Reading a nanobody interface on a DUF3558 domain, one mutation at a time

The target is a DUF3558 domain-containing protein from Micromonospora; the binder is a nanobody.

Target sequence: MLDFRPLSEVFGAVGRQQHQARAVGGTSNLTCASTLGQLPHGVVVTVQATVGPPDSGRVMYEGLRRVYDETESLTDIAELGAGAYQYDDAAGRHVVVYDANLYLTLTAAPLRLNAAPRNDLAEPMSHVAAAALTALRA
Starting binder sequence: DVQLQASGGGSVQAGGSLRLSCVASQNDFKVGDHGWYRQVPGSQRERVALIFDDLQNEAGSVEGRFTISRDNAKNSIYLQMNNLKPEDSAVYYCRANPQPGYWGQGTQVTVSS

Predicted structure:
């Protein structure tokens, strides 16, 4: 179970949680998701992680970052994993981080459609991502 | 990469209805948040519906005219669009779980006066 407290202090109580794990060929894919708070201000927070062979996190990070950099406005996040950035799109606010064989995304998707972008999520999302990195290391 | 196929678009007169479908081939829609989005050329994509877990909510329907639903047995989500207006004309996309940046093909919806 992941620690969502940095975000739940912003959005409200942890609600329904989901977890799924799948392992294929030395690669594990994990998804954990939870509601935080309620309409009109709450979010669905989702952590998706890929744990693979050595160095696979960096390879996935560098490849996908190149693709997203062409269509999104990416902002680097200092002192989170070996590399991290954030950006917004129609689905919400995203944090992407890698560390060695781990590639991780964290998304906060507003429950209210057409919610205005929030500017105060950088630090709480970084804290949840850091806690997730710690929890997912074997 | 997972392929999501949105379908059910087409042309309809104002006041009409359409039902869009999205089928996942390799993942199910039980985990994560899923949604429908639309884009008019020259504009940013906007979300028009969201579903998460057993909430099965219609949160954020367009003026109450759009409803999302899920059928786990068919590994599908749907968008029911009622009382369509010309301004609903757009390419509609579905998206499963939080994989950022990847949009499936779209299905064109055209509403004529």
């Amino acid at each position: 179970m992941l620690d969502f407290r940095p975000l739940s202090e912003v959005f409200g109580a942890v609600g329904r949680q989901q977890h799924q794990a799948r392992a294929v060929g030395g690669t594990s894919n994990l998804t954990c998701a939870s509601t935080l708070g309620q309409l009109p201000h709450g979010v669905v927070v989702t952590v998706q992680a890929t744990v693979g062979p050595p160095d696979s996190g960096r390879v996935m990070y560098e490849g996908l970052r190149r693709v997203y950099d062409e269509t999104e406005s990416l902002t680097d996040i200092a002192e989170l994993g070996a590399g991290a950035y954030q950006y917004d799109d129609a689905a919400g606010r995203h944090v992407v981080v890698y560390d060695a064989n781990l590639y991780l995304t964290l998304t906060a998707a507003p429950l209210r459609l057409n919610a205005a972008p929030r500017n105060d999520l950088a630090e709480p999302m970084s804290h949840v991502a850091a806690a997730a990195l710690t929890a997912l290391r074997a | 990469d997972v392929q999501l196929q949105a379908s059910g678009g087409g042309s309809v007169q104002a006041g009409g209805s359409l039902r869009l479908s999205c089928v996942a081939s390799q993942n199910d829609f039980k985990v994560g948040d899923h949604g429908w989005y639309r884009q008019v050329p020259g504009s940013q994509r906007e979300r028009v519906a969201l579903i998460f877990d057993d909430l099965q909510n219609e949160a954020g329907s367009v003026e109450g005219r759009f409803t999302i639903s899920r059928d786990n047995a068919k590994n599908s989500i749907y968008l029911q669009m009622n009382n369509l207006k010309p301004e609903d004309s757009a390419v509609y996309y579905c998206r499963a779980n939080p994989q950022p940046g990847y949009w499936g093909q779209g299905t064109q919806v055209t509403v004529s006066s």

Numbers count sequentially along each chain, so they are not standard antibody numbering. Nothing described here was made or tested in a laboratory: the structures and the effects on binding are all computed predictions.

The modelled site has two halves. On one, target strands present R16, Q18, Q20, T31, A33, S34, T35, V44, T46 and Q48, a mostly polar surface with small nonpolar patches. The binder meets it with CDR1 and CDR2: F52 lies across Q18, A33, S34, T35 and V44, V31 sits against Q20 and T31, the backbones of K30 and G32 hydrogen-bond to Q18, and D53 and D54 form salt bridges with R16. On the other half are the target's Y68, D89, A90, A91, L111 and L113. There R95 in CDR3 pairs with D89, Y37 covers the two alanines, and L50 meets L111.

Each candidate below is compared with the template, meaning the best design so far. The template begins as the starting binder.

1. Do L50I and R95K, made together, impair binding of this binder to the target? In the template, L50 in CDR2 touches L111, and R95 in CDR3 forms a salt bridge with D89. Prediction: no; binding is left intact, and the template stays. I50 only grazes P110, L111 and L113, while K95 rests against A91. Both swaps are conservative, keeping a nonpolar side chain at 50 and a positive charge at 95, which may be why little changes.

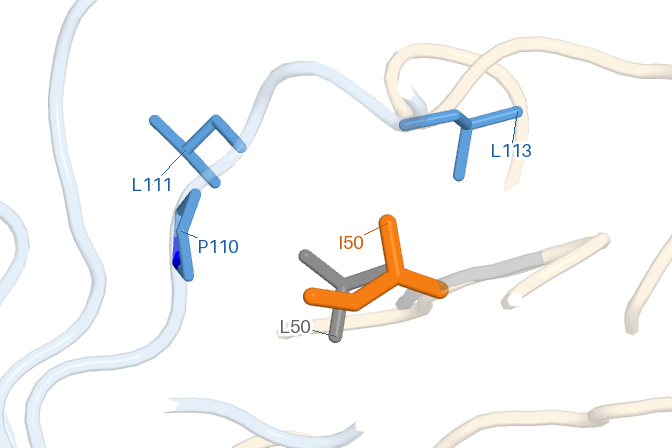
L50I, with the old side chain in gray, the new one in orange and the target's P110, L111 and L113 in blue. Each close-up shows one of several predicted models, with close polar atoms joined by dashes; the description keeps to bonds found in a majority of the models.

2. Which better describes the D28L candidate: a stronger binder than the template, or a weaker one? D28 is in CDR1 and makes only slight contact with Q20. Prediction: neither; it binds equivalently, and the template is unchanged. L28 finds no lasting partner on the target, although E58 now touches L39. The old aspartate had little contact to lose, which probably explains the tie.

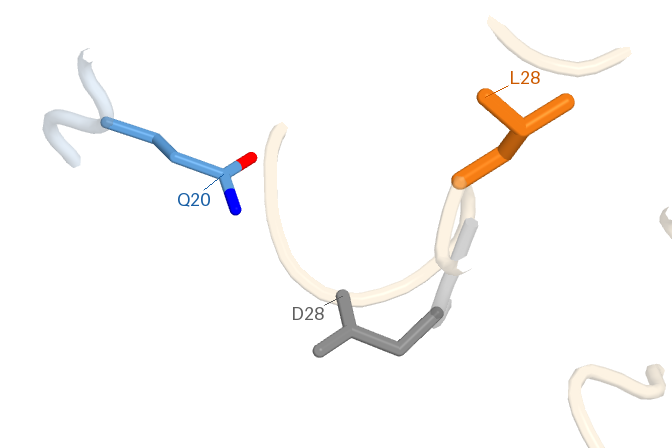
D28L beside the target's Q20.

3. Is the pair N27Y and F52Q deleterious to binding of the target? N27 in CDR1 lightly touches R22; F52 in CDR2 covers Q18, A33, S34, T35 and V44. Prediction: yes, strongly deleterious, so the template stays. The model no longer settles on a reliable placement, leaving no new contacts to read. Replacing a broad aromatic ring with a polar side chain is a likely contributor, but N27Y cannot be separated from it.

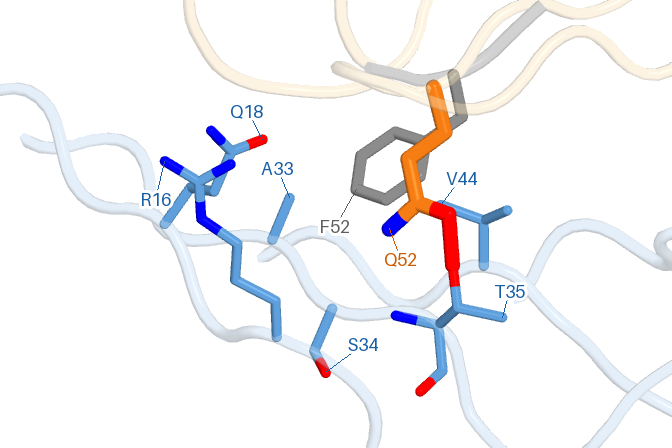
F52Q, shown with the target's R16, Q18, A33, S34, T35 and V44.

4. Do E58P and G101A together impair predicted binding? E58 in CDR2 has no steady target contact, and G101 in CDR3 only brushes Y68 and Y87. Prediction: no, they improve it, and this candidate becomes the new template. P58 now rests against L39 and L111, A101 touches Y68, and D28 gains a salt bridge with R22. Extra nonpolar contact may explain the gain, but the share owed to each mutation is unknown.

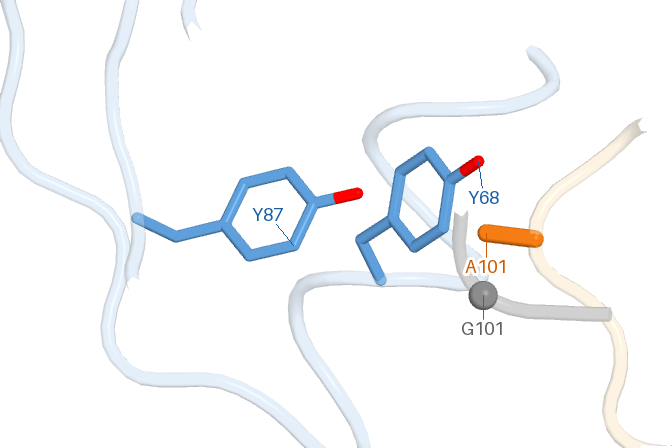
G101A near the target's Y68 and Y87.

5. Which better describes the candidate with V31L and F52T: a stronger binder than the template, or a weaker one? V31 in CDR1 sits against Q18, Q20 and T31; F52 now reaches R16 as well as its earlier partners. Prediction: a much weaker one, and the template holds. No trustworthy arrangement of the complex emerges. Threonine is much smaller than phenylalanine and could leave that surface poorly covered, though V31L may also contribute.

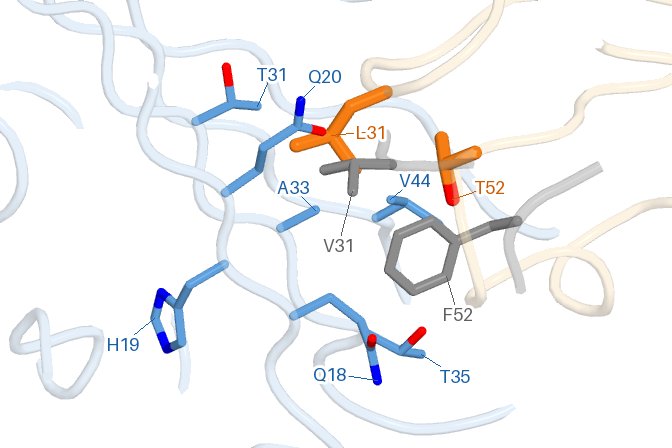
F52T and V31L, with the target's Q18, H19, Q20, T31, A33, T35 and V44.

6. Is combining F52E with P98R deleterious to binding of the target? F52 spans R16, Q18, A33, S34, T35 and V44, while P98 in CDR3 lies against T31 and Q48. Prediction: yes, by a wide margin; the template is kept. The modelled pose is too uncertain to assign contacts. Glutamate could in principle pair with R16, but it gives up the aromatic surface that meets the small side chains. The two mutations remain unseparated.

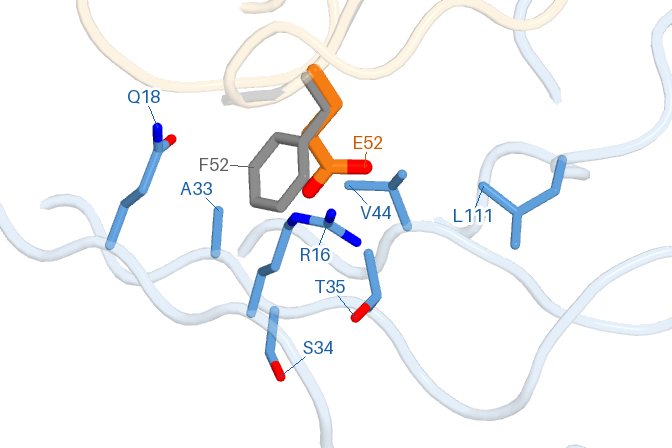
F52E laid onto the earlier design's pose, with the target's R16, Q18, A33, S34, T35, V44 and L111.

7. Does V31N impair binding of this binder to the target? This is a single mutation in CDR1, where V31 touches Q18, Q20 and T31. Prediction: yes, binding is severely impaired, and the template stays. The complex loses its well-defined pose. With no other mutation present, the result points at position 31 itself: asparagine is similar in size to valine but polar, so the loss of nonpolar character is the likely problem.

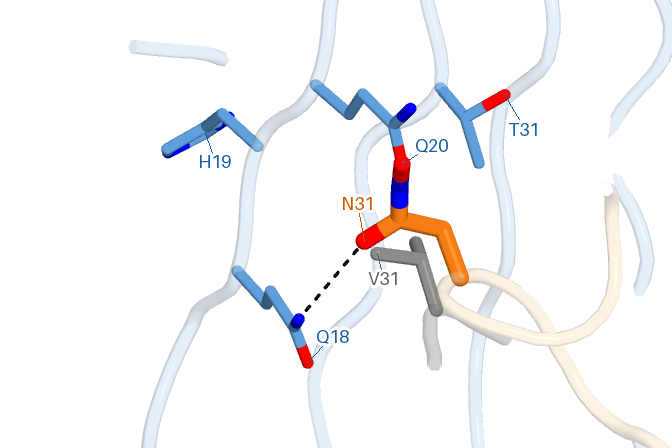
V31N, with the target's Q18, H19, Q20 and T31.

8. Which better describes the D28E and F52D candidate: a stronger binder than the template, or a weaker one? D28 forms a salt bridge with R22, and F52 covers its stretch from R16 to V44. Prediction: far weaker, so the template carries on. The model gives no dependable contacts for either new residue. D28E keeps the negative charge, which makes the loss of the aromatic ring at 52 the likelier cause, though this pair does not prove it.

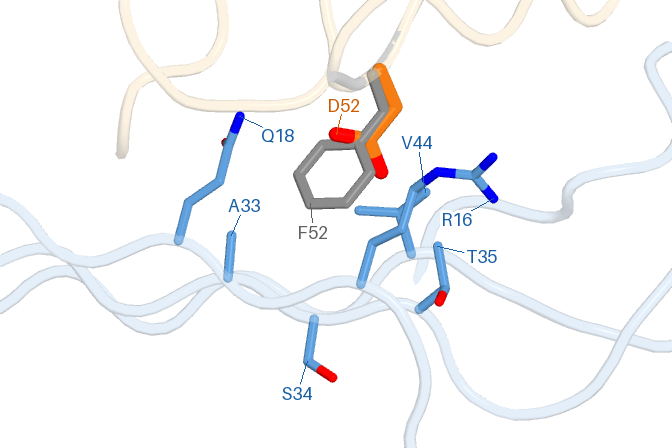
F52D laid onto the earlier design's pose, with the target's R16, Q18, A33, S34, T35 and V44.

9. Are D28G and D53H, taken together, deleterious to binding of the target? D28 pairs with R22, and D53 in CDR2 both rests against R16 and forms a salt bridge with it. Prediction: yes, heavily deleterious; the template remains. The binder's placement becomes unreliable. Two acidic side chains facing target arginines are removed at once, a plausible reason, but their effects cannot be divided.

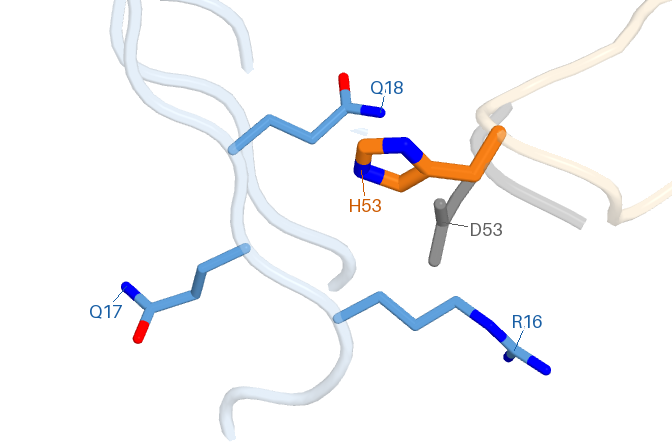
D53H laid onto the earlier design's pose, with the target's R16, Q17 and Q18.

10. Do L55F and P98T impair predicted binding? L55 in CDR2 grazes R16, T35 and L111; P98 touches T31 and Q48. Prediction: no; binding is left intact, and the template does not change. F55 settles against L39 and L111, while T98 keeps only a light touch on Q48. Nearby, N97 and Q99 gain hydrogen bonds to Q48, and D53 loses some contact with R16. Gains and losses may roughly cancel.

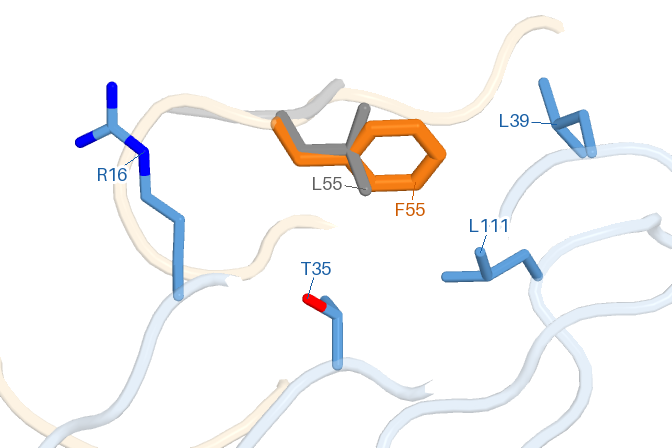
L55F, with the target's R16, T35, L39 and L111.

11. Which better describes the R95M candidate: a stronger binder than the template, or a weaker one? R95 in CDR3 forms a salt bridge with D89, and nothing else is mutated. Prediction: a much weaker one; the template stands. No confident complex is recovered. Methionine is long but uncharged, so it cannot answer D89. That fits the first candidate, where lysine kept the positive charge and binding was predicted to hold.

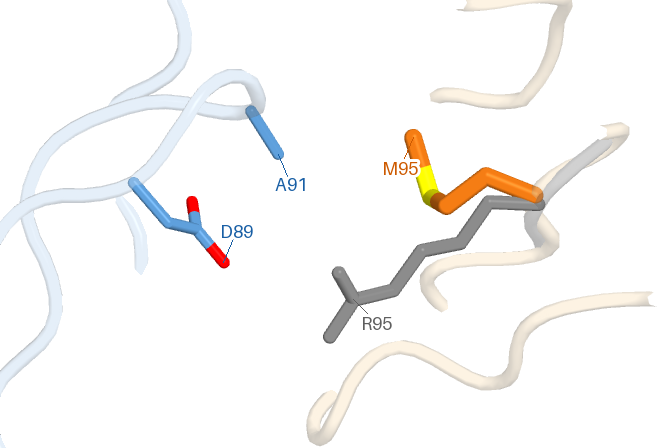
R95M laid onto the earlier design's pose, with the target's D89 and A91.

12. Is V31N with F52M deleterious to binding of the target? V31 meets Q18, Q20 and T31, and F52 covers R16, Q18, A33, S34, T35 and V44. Prediction: yes, severely, and the template is retained. Again the pose cannot be trusted. V31N alone was already predicted to do this much harm, so the candidate says little about whether methionine could serve at 52.

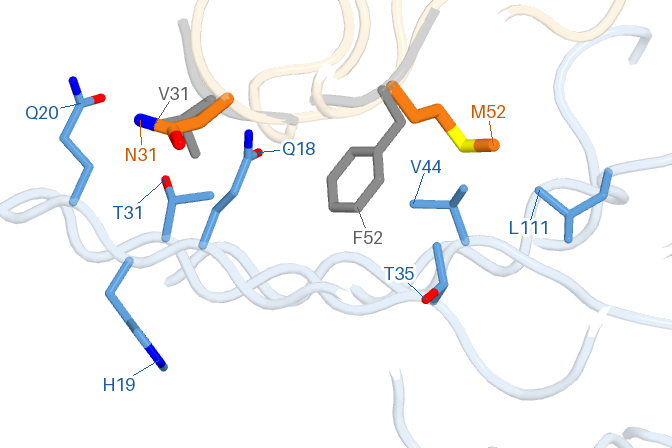
F52M and V31N laid onto the earlier design's pose, with the target's Q18, H19, Q20, T31, T35, V44 and L111.

13. Does A101Y impair binding of this binder to the target? A101, in CDR3, touches Y68 in a target helix. Prediction: no, it improves binding, and this candidate becomes the new template. Y101 reaches both L64 and Y68, and L55 now rests against R16. In exchange, R47 loses a hydrogen bond to the backbone of R112, and D53 loses its salt bridge with R16. The larger aromatic side chain likely pays for these losses by covering more of the helix.

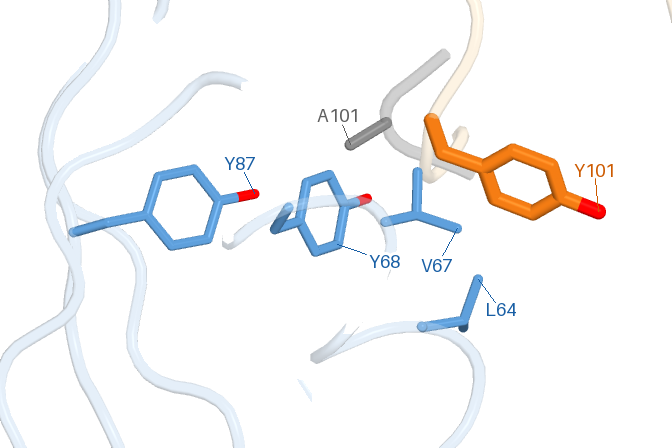
A101Y, with the target's L64, V67, Y68 and Y87.

14. Which better describes the D28P and A59V candidate: a stronger binder than the template, or a weaker one? D28 pairs with R22, and A59 in CDR2 sits against L113. Prediction: a weaker one, so the template stays. P28 has no steady contact, while V59 shifts to L39 and L111. D53 regains its salt bridge with R16, yet that does not rescue the candidate. Losing the charge pair at R22 may matter, but A59V could share the blame.

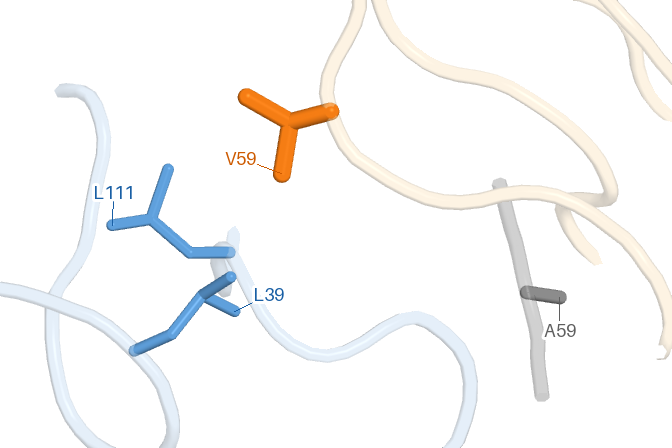
A59V, with the old binder laid onto the new pose and the target's L39 and L111 drawn.

15. Is D53G deleterious to binding of the target? In this template D53 only lightly touches R16 and Q18. Prediction: yes, deleterious; the template is kept. G53 still grazes Q18, but F52 and L55 lose their contact with R16, and Y101 loses Y68. R45 and R47 pick up A90 and A91 instead. Removing a negative charge beside R16 is a reasonable explanation, though the direct contacts lost are small.

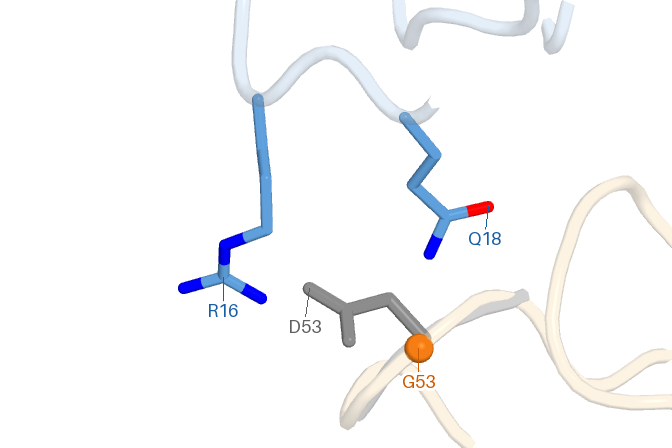
D53G, with the target's R16 and Q18.

16. Do L55V and Y101F, made together, impair predicted binding? L55 rests against R16, and Y101 covers L64 and Y68. Prediction: no; binding is left intact, and the template is unchanged. Neither V55 nor F101 shows a steady target contact, so the contacts do not explain the tie. Both new side chains remain nonpolar, and F101 is still aromatic, which may help.

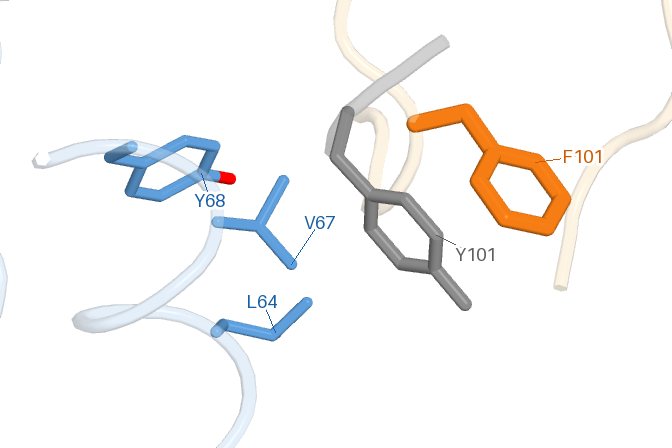
Y101F, with the target's L64, V67 and Y68.

17. Which better describes the V31K and G32V candidate: a stronger binder than the template, or a weaker one? V31 touches Q18, Q20 and T31, and the backbone of G32 hydrogen-bonds to Q18. Prediction: far weaker; the template stays. The modelled complex has no reliable pose. Lysine puts a charge where a small nonpolar side chain sat, in line with the harm predicted for V31N, while the part played by G32V is unresolved.

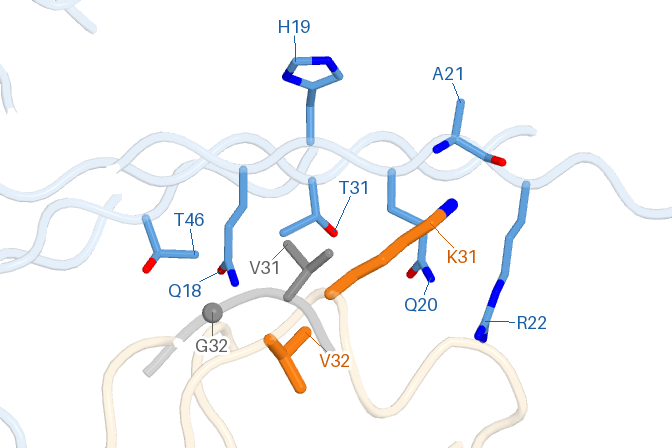
V31K and G32V laid onto the earlier design's pose, with the target's Q18, H19, Q20, A21, R22, T31 and T46.

The best design overall is therefore the template from candidate 13, which carries E58P and G101Y relative to the start. It is predicted to bind better than the starting binder, with moderate confidence in its interface.

Final binder sequence: DVQLQASGGGSVQAGGSLRLSCVASQNDFKVGDHGWYRQVPGSQRERVALIFDDLQNPAGSVEGRFTISRDNAKNSIYLQMNNLKPEDSAVYYCRANPQPYYWGQGTQVTVSS

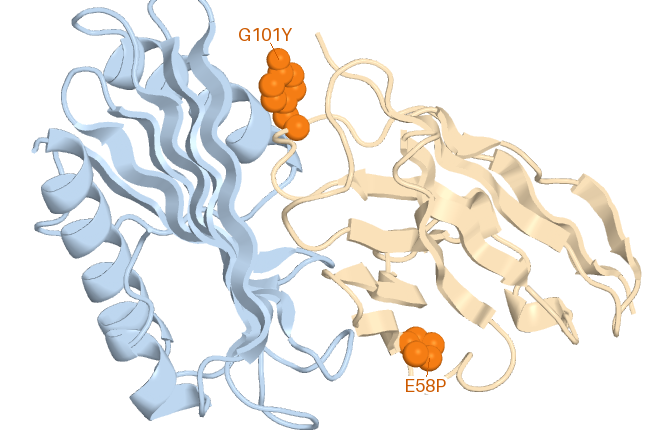
The whole final complex, with the target in pale blue, the binder in pale orange and the side chains that differ from the start as orange spheres.

What does this target want from a binder? The predictions favor a small nonpolar side chain at 31, against Q18, Q20 and T31; asparagine alone is enough to undo the pose. They favor a positive charge at 95 to face D89: methionine fails, while lysine is tolerated alongside L50I. At 52 they favor keeping phenylalanine across the strands, since every candidate that replaces it collapses, but always with a second mutation present, so the evidence is strong rather than clean. An acidic residue at 53, near R16, is also favored over glycine. At 101, tyrosine against L64 and Y68 is predicted to beat alanine, and phenylalanine seems acceptable. Proline at 58 came with a gain it shares with G101A.

Other positions look more forgiving or remain unsettled. Position 55 accepts phenylalanine or valine in paired candidates. Aspartate at 28 may help once it pairs with R22, but its loss was never tested alone in that setting. The main things to avoid are polar or charged replacements at 31 and loss of the positive charge at 95.